Mutants of a minibinder against (4S)-4-hydroxy-5-phosphonooxypentane-2,3-dione isomerase

The target isomerase: MFAVVVTLNFDPATEDEFMPLMRENVRATFHNEPGCHQFDLCTDPDRPGEVFLYETYEDAAAFQTHLKTPHFLAFDAAVQHLVTGRDVRTFVNVSAHPNPNAATQ

The starting binder, 80 residues long: SDRVRVEMETIIVKDKKGNEHQVTFAAILIVRGDEIILRVILTNQEGELYEFRKELKSEKDVDKEVENAIDSYMEKVYDN

Predicted starting complex, target first:
């Protein structure tokens, strides 16, 4: 399991453009990438113009595949003029504790 | 009032030689008062990315202008 932690900042005045693009990126990632296991989009009304992303992938190679997907490249280009800050951290060691009662069958 | 609509699709398009290519596009429609802006961002599996932007007179023109952007992309990337 490979974790990616992202903070993106954008001009709050552009929220009506940025947020639909971000939501579509999340949807396209789950729809097209079986190697993406989790993709949480977090916002807080006390911090407008900020999103926090928690992403997990099967491994680092799956994350590299994500970065090269056409849907990610189109998203990244679409929001490039809106983004004012980006912080990305990755973790190769994840101690996950999934709920054993989850219906995986 | 102001509106933003986003559509993203992957389509298969033939070049003039008959070869098929996967093309992904994002169509972003921005309506602000009487101003209508269409952005179409296209890329392929190789990451060859282009953006086409046009101010429209009517929202009815969106589908035609997306098709025009796809045609321009194919000409720039494959049929040049």
């Amino acid at each position: 399991m490979f974790a990616v932690v992202v903070t993106l900042n954008f001009d709050p005045a552009t929220e009506d453009e940025f947020m639909p693009l971000m939501r579509e990126n999340v949807r396209a990632t789950f729809h097209n990438e079986p190697g993406c296991h989790q993709f949480d989009l977090c916002t807080d009304p006390d911090r407008p113009g900020e999103v926090f992303l928690y992403e997990t992938y099967e491994d680092a190679a799956a994350f590299q595949t994500h970065l090269k997907t056409p849907h990610f490249l189109a998203f990244d280009a679409a929001v490039q003029h809106l983004v004012t800050g980006r912080d990305v951290r990755t973790f190769v060691n994840v101690s996950a504790h999934p709920n054993p009662n989850a219906a995986t069958q | 009032s102001d509106r933003v609509r986003v559509e993203m699709e992957t389509i298969i398009v033939k070049d003039k030689k008959g070869n098929e290519h996967q093309v992904t596009f994002a169509a972003i429609l921005i309506v602000r008062g009487d101003e209508i802006i269409l952005r179409v961002i296209l890329t392929n599996q190789e990451g060859e990315l282009y953006e086409f932007r046009k101010e429209l007179k009517s929202e009815k023109d969106v589908d035609k202008e997306v098709e025009n952007a796809i045609d321009s992309y194919m000409e720039k990337v494959y049929d040049n």

The site is a helical surface of the target, with Asp16, Glu17, Leu21 and Glu24 in one stretch and Pro70, His71, Leu73, Ala74, Ala77 and Ala78 in another. The binder lays four strands against it. None of these binders has been made or assayed, so all structures and binding effects are predictions. Each mutant is built on and compared with the reference, the best design up to that point.

Thr43Val, in the binder's third strand, is predicted to bind more tightly. The threonine rests on target Pro70, while the valine meets both Pro70 and Leu73. Exchanging a hydroxyl for a methyl probably suits this nonpolar patch. The pose also shifts, and binder Val6 picks up target Pro20, so the benefit need not be entirely local. This mutant becomes the reference.

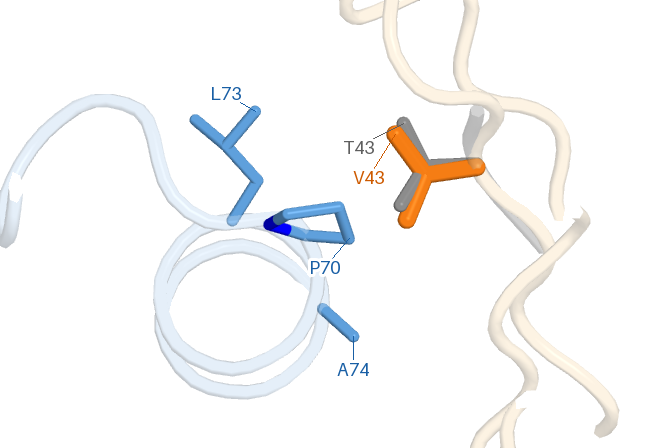
Thr43Val with target Pro70, Leu73 and Ala74, showing the old side chain in gray, the new one in orange and target residues in blue. Only one of the repeated predictions is pictured each time, with dashes for its possible hydrogen bonds; some don't hold up in repeat predictions, and the text doesn't count them.

With Leu42Ile, one position earlier, computed binding goes down sharply. Neither side chain has a lasting contact with the target, yet the binder adopts a different pose. Branching closer to the backbone may disturb the binder's own packing, but the contacts do not explain the loss. Leu42 stays.

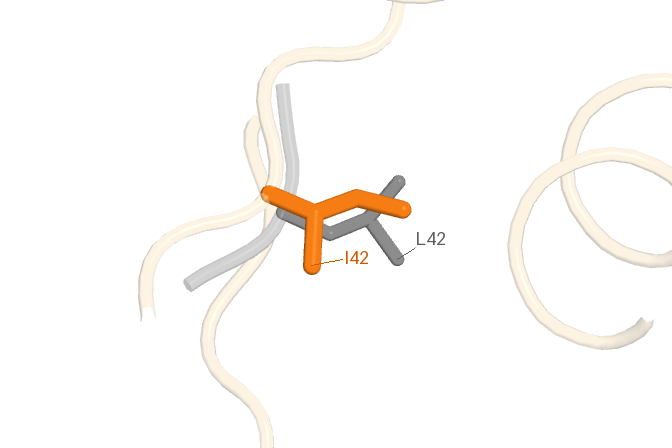
Leu42Ile, with the old binder laid onto the new pose and no target residue near enough to draw.

Thr24Ser, in the second strand, is expected to hurt a great deal. Both residues lie against target Pro70, so no lost partner accounts for it. Threonine's extra methyl may give a closer fit, or its preference for strands may steady the sheet. The reference keeps Thr24.

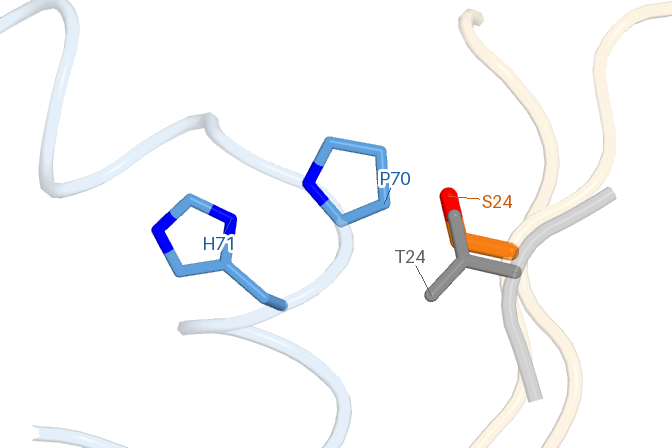
Thr24Ser beside target Pro70 and His71.

For Arg39Val, in the third strand, the predicted effect is negative. The arginine links the two stretches of the site, forming a salt bridge with target Glu17 and a hydrogen bond to the backbone of Ala78. Valine is short and uncharged and makes no steady contact in their place, which is the likely cost. Arg39 is retained.

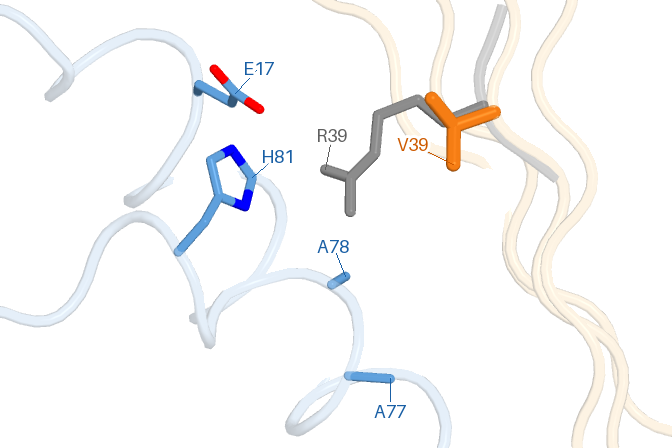
Arg39Val with target Glu17, Ala77, Ala78 and His81.

Ile30Lys/Glu67Gln makes predicted binding stronger. In the second strand, Ile30 only grazes target Glu17, whereas the lysine lies along it and forms a salt bridge. Binder Ile28 also gains contact with Glu17. Position 67, in the binder's helix, engages the target in neither form. That makes the lysine the more plausible contributor, though the pair does not separate the two effects. Both mutations are carried forward.

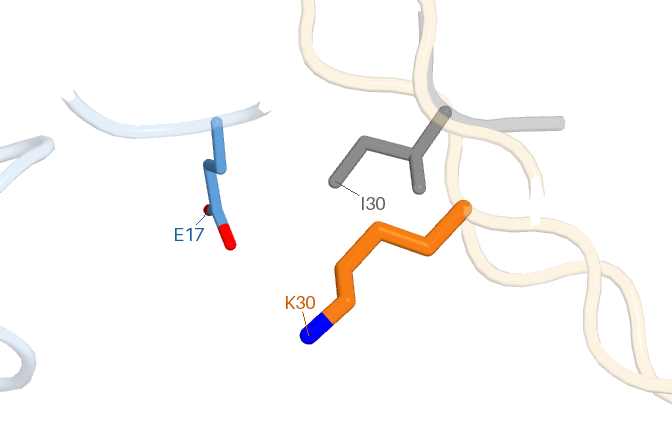
Ile30Lys next to target Glu17.

Val4Ile/Ile41Glu is predicted to bind more weakly. Position 4, in the first strand, sits on target Asp16 and Glu17 either way. In the third strand, Ile41 covers target Ala74, Ala77 and Ala78; the glutamate misses Ala74, and binder Leu49 loses target Leu73. I suspect the cost of placing a carboxylate against alanines that offer it no partner, but an effect of Val4Ile cannot be excluded. Neither is kept.

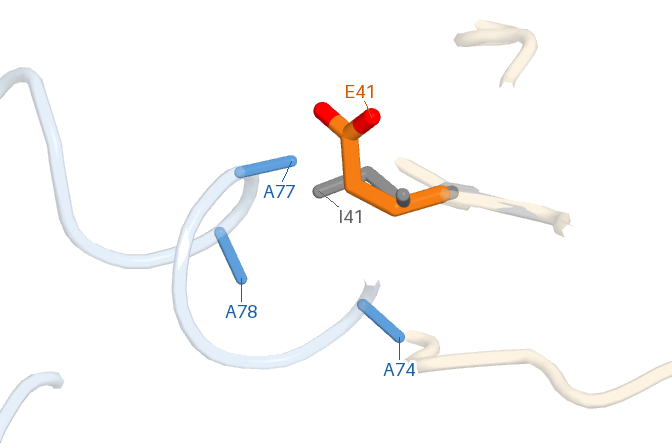
Ile41Glu with target Ala74, Ala77 and Ala78.

Ile28Phe/Ile41Val has a strongly negative predicted effect. In the reference, Ile28 of the second strand touches target Glu17 and Leu21, and Ile41 covers the alanine patch. The mutant cannot be placed reliably on the target, so there are no new contacts to interpret. The ring might crowd one spot while the valine underfills the other, but that is conjecture. Both isoleucines remain.

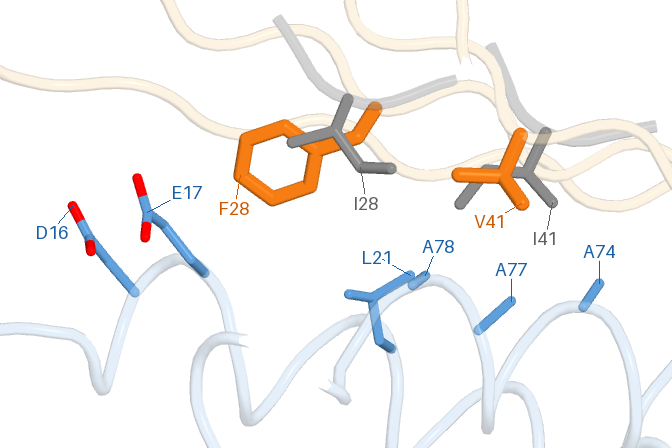
Ile28Phe/Ile41Val with target Asp16, Glu17, Leu21, Ala74, Ala77 and Ala78.

Lys16Arg/Ile41Phe leaves computed binding about the same. Binder position 16 is in a loop, with no regular target contact before or after. The phenylalanine keeps target Ala77 and Ala78 but gives up Ala74, and binder Arg39 trades its hydrogen bond to the Ala78 backbone for one to target His81. Since the glutamate mutant also loses Ala74, nonpolar character at position 41 may matter more than that particular contact. The reference is unchanged.

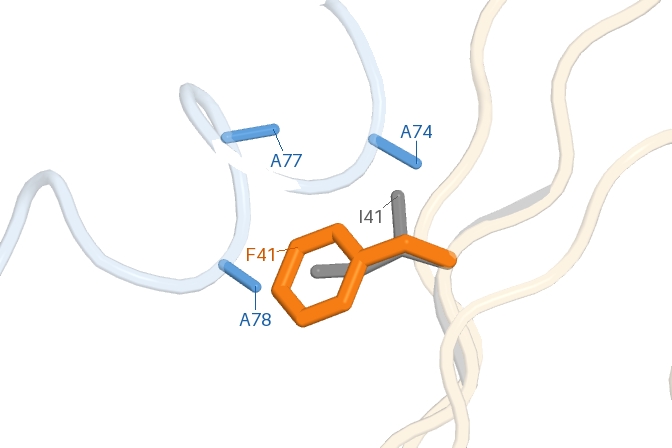
Ile41Phe with target Ala74, Ala77 and Ala78.

The predicted effect of Leu49Ile/Lys64Glu is roughly neutral. Leu49, in the fourth strand, leans on target Leu73 and Ala77, which the isoleucine only brushes. Position 64, in the binder's helix, has no steady partner on the target in either form. Looser packing at 49 thus seems tolerable, but neither mutation is adopted.

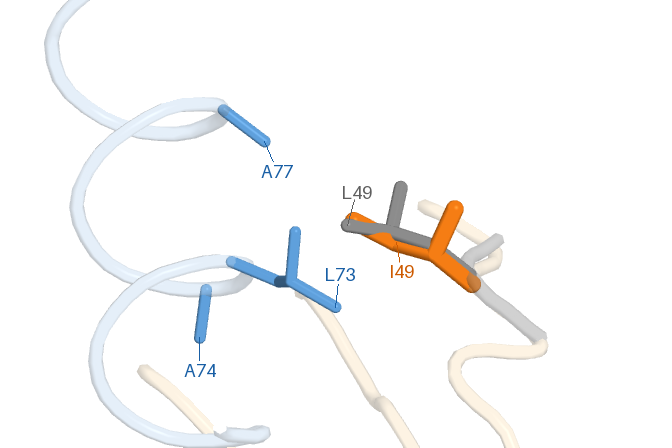
Leu49Ile beside target Leu73, Ala74 and Ala77.

Asp2Leu is expected to make little difference. This loop residue near the binder's amino terminus goes from no persistent contact to a glancing one with target Asp16, while binder Ile28 loses target Glu17. Removing a negative charge near an acidic patch could relieve repulsion, but the position is probably too peripheral for that to count. Asp2 stays.

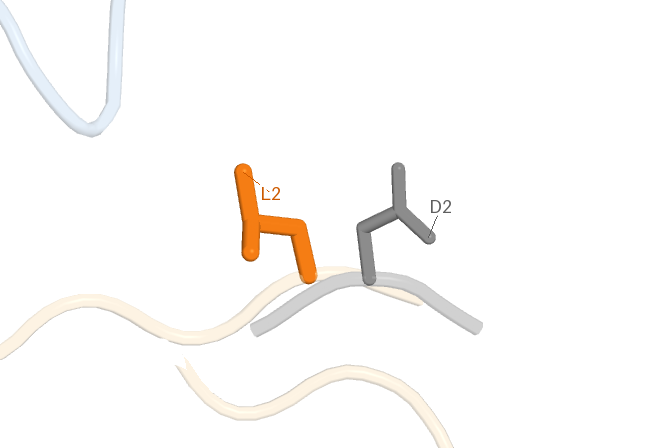
Asp2Leu, with no target residue close enough to be drawn.

With Ile28Tyr, predicted binding is much weaker. The tyrosine keeps the isoleucine's contacts with target Glu17 and Leu21 and adds a hydrogen bond to Glu17, but binder Arg39 loses its salt bridge to that glutamate. A bulky ring here may disrupt the arrangement around Glu17, which would also fit the mutant containing Phe28. A new hydrogen bond has to be weighed against whatever it displaces. Ile28 is retained.

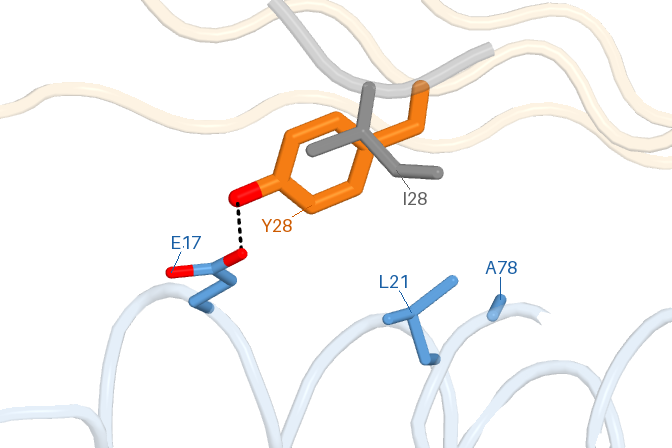
Ile28Tyr with target Glu17, Leu21 and Ala78.

Val43Leu/Leu49Tyr sends computed binding far down. In the reference, Val43 meets target Pro70 and Leu73, and Leu49 meets Leu73 and Ala77. No trustworthy pose emerges for the mutant. Enlarging two side chains that share Leu73 may overfill that region, though neither can be blamed individually. Both mutations are dropped.

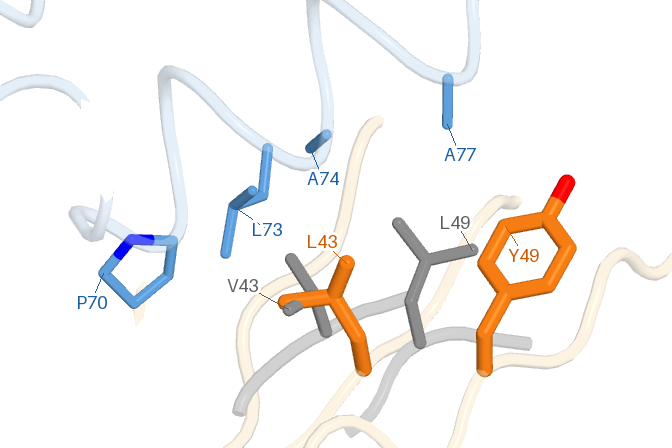
Val43Leu/Leu49Tyr with target Pro70, Leu73, Ala74 and Ala77.

Gln45Glu is predicted to bind about as well as the reference. Both versions of this loop residue merely skim target Pro70, so the added charge presumably stays in water. Gln45 remains.

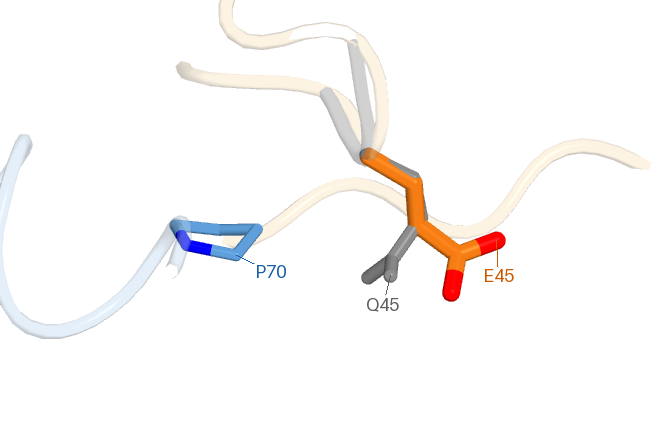
Gln45Glu near target Pro70.

Ala26Leu, in the second strand, is expected to help. The alanine scarcely reaches target Ala74, while the leucine packs against both Leu21 and Ala74, apparently filling a nonpolar space between the two stretches of the site. Nearby contacts adjust: binder Val6 gains target Glu24 and binder Val43 gains Ala74, while binder Met8 and Ile28 lose target Phe75 and Glu17, respectively. This mutant becomes the reference.

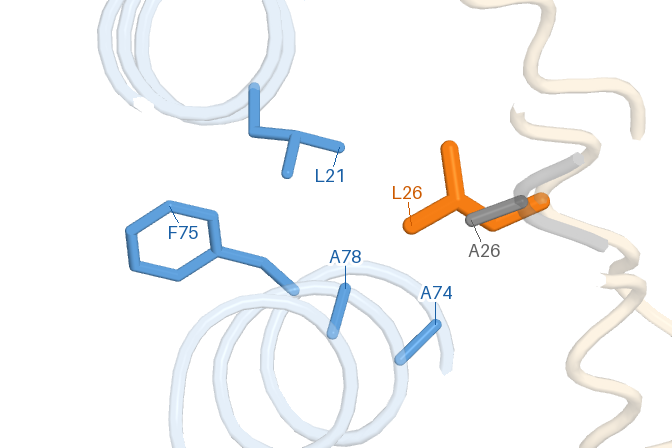
Ala26Leu with target Leu21, Ala74, Phe75 and Ala78.

For Asp2Ser/Lys30Met, computed binding holds about level. In the current reference Asp2 just grazes target Asp16, and the serine does likewise. The methionine replaces the lysine's salt bridge to target Glu17 with a packing contact. This suggests that reaching Glu17 with a long, flexible side chain may matter as much as charge at position 30. The reference keeps Asp2 and Lys30.

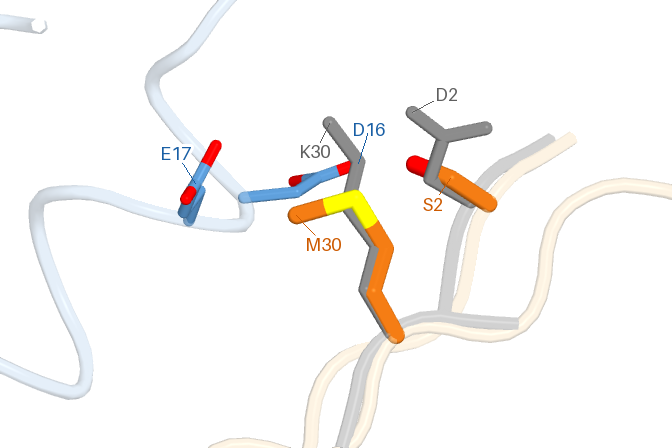
Asp2Ser/Lys30Met with target Asp16 and Glu17.

Asp2Lys/Arg39Tyr has essentially no predicted effect. The tyrosine makes no steady contact, forfeiting the arginine's salt bridge to target Glu17 and its hydrogen bond and packing with Ala78. Meanwhile, Lys2 forms a salt bridge with target Asp16, and binder Lys30 adds packing against Glu17. Given the predicted cost of Arg39Val, these gains may be offsetting a loss at 39, although neither mutation is examined alone. The pair is not carried forward.

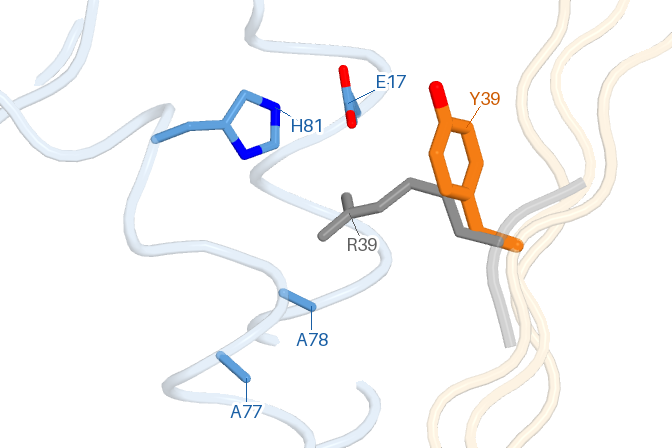
Arg39Tyr with target Glu17, Ala77, Ala78 and His81.

Ile41Arg is predicted to bind far more weakly. The arginine touches target Ala77 and Ala78 but no longer Ala74, and binder Arg39 loses both its Glu17 salt bridge and its hydrogen bond to Ala78. Binder Met8 leaves target Glu24 and gains a backbone hydrogen bond with target Arg27, and binder Thr24 picks up target His71. As with glutamate, a charge probably suits the alanine patch poorly, and this one may also repel nearby Arg39. Ile41 stays.

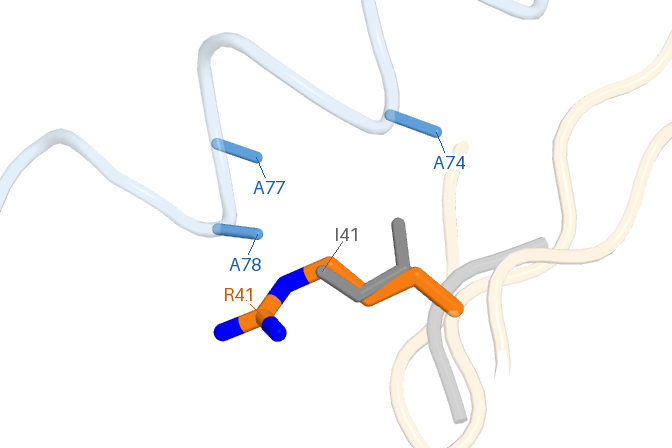
Ile41Arg with target Ala74, Ala77 and Ala78.

The best design overall is Ala26Leu/Ile30Lys/Thr43Val/Glu67Gln, whose predicted binding is much stronger than that of the starting binder and whose interface is modelled with confidence.

Its sequence: SDRVRVEMETIIVKDKKGNEHQVTFLAILKVRGDEIILRVILVNQEGELYEFRKELKSEKDVDKEVQNAIDSYMEKVYDN

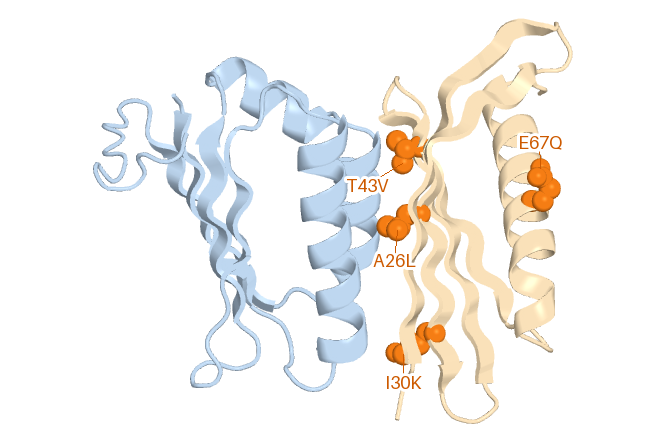
The whole final complex, with the target in pale blue, the binder in pale orange and side chains that differ from the start as orange spheres.

What the predictions favor against this target is a sheet with a closely fitted nonpolar center. Binder Leu26 spans target Leu21 and Ala74, Ile28 rests on Leu21, Ile41 covers the alanine patch, and Val43 meets Pro70, Leu73 and Ala74. Threonine is preferred to serine at binder position 24, against target Pro70. Around this center, binder Val4, Val6 and Met8 follow the target from Asp16 to Glu24, and binder Leu49 covers Leu73 and Ala77, with isoleucine apparently acceptable in its place. Toward the acidic target Glu17, the predictions favor long side chains: arginine at 39, and lysine or perhaps methionine at 30.

The changes to avoid are an aromatic ring at binder position 28, a charge at 41, joint enlargement of 43 and 49, and removal of Arg39 with nothing to compensate. Leu42 is also best left alone, even though it makes no steady contact with the target. Loop positions 2, 16 and 45 appear to tolerate the substitutions tried, with little change in predicted binding.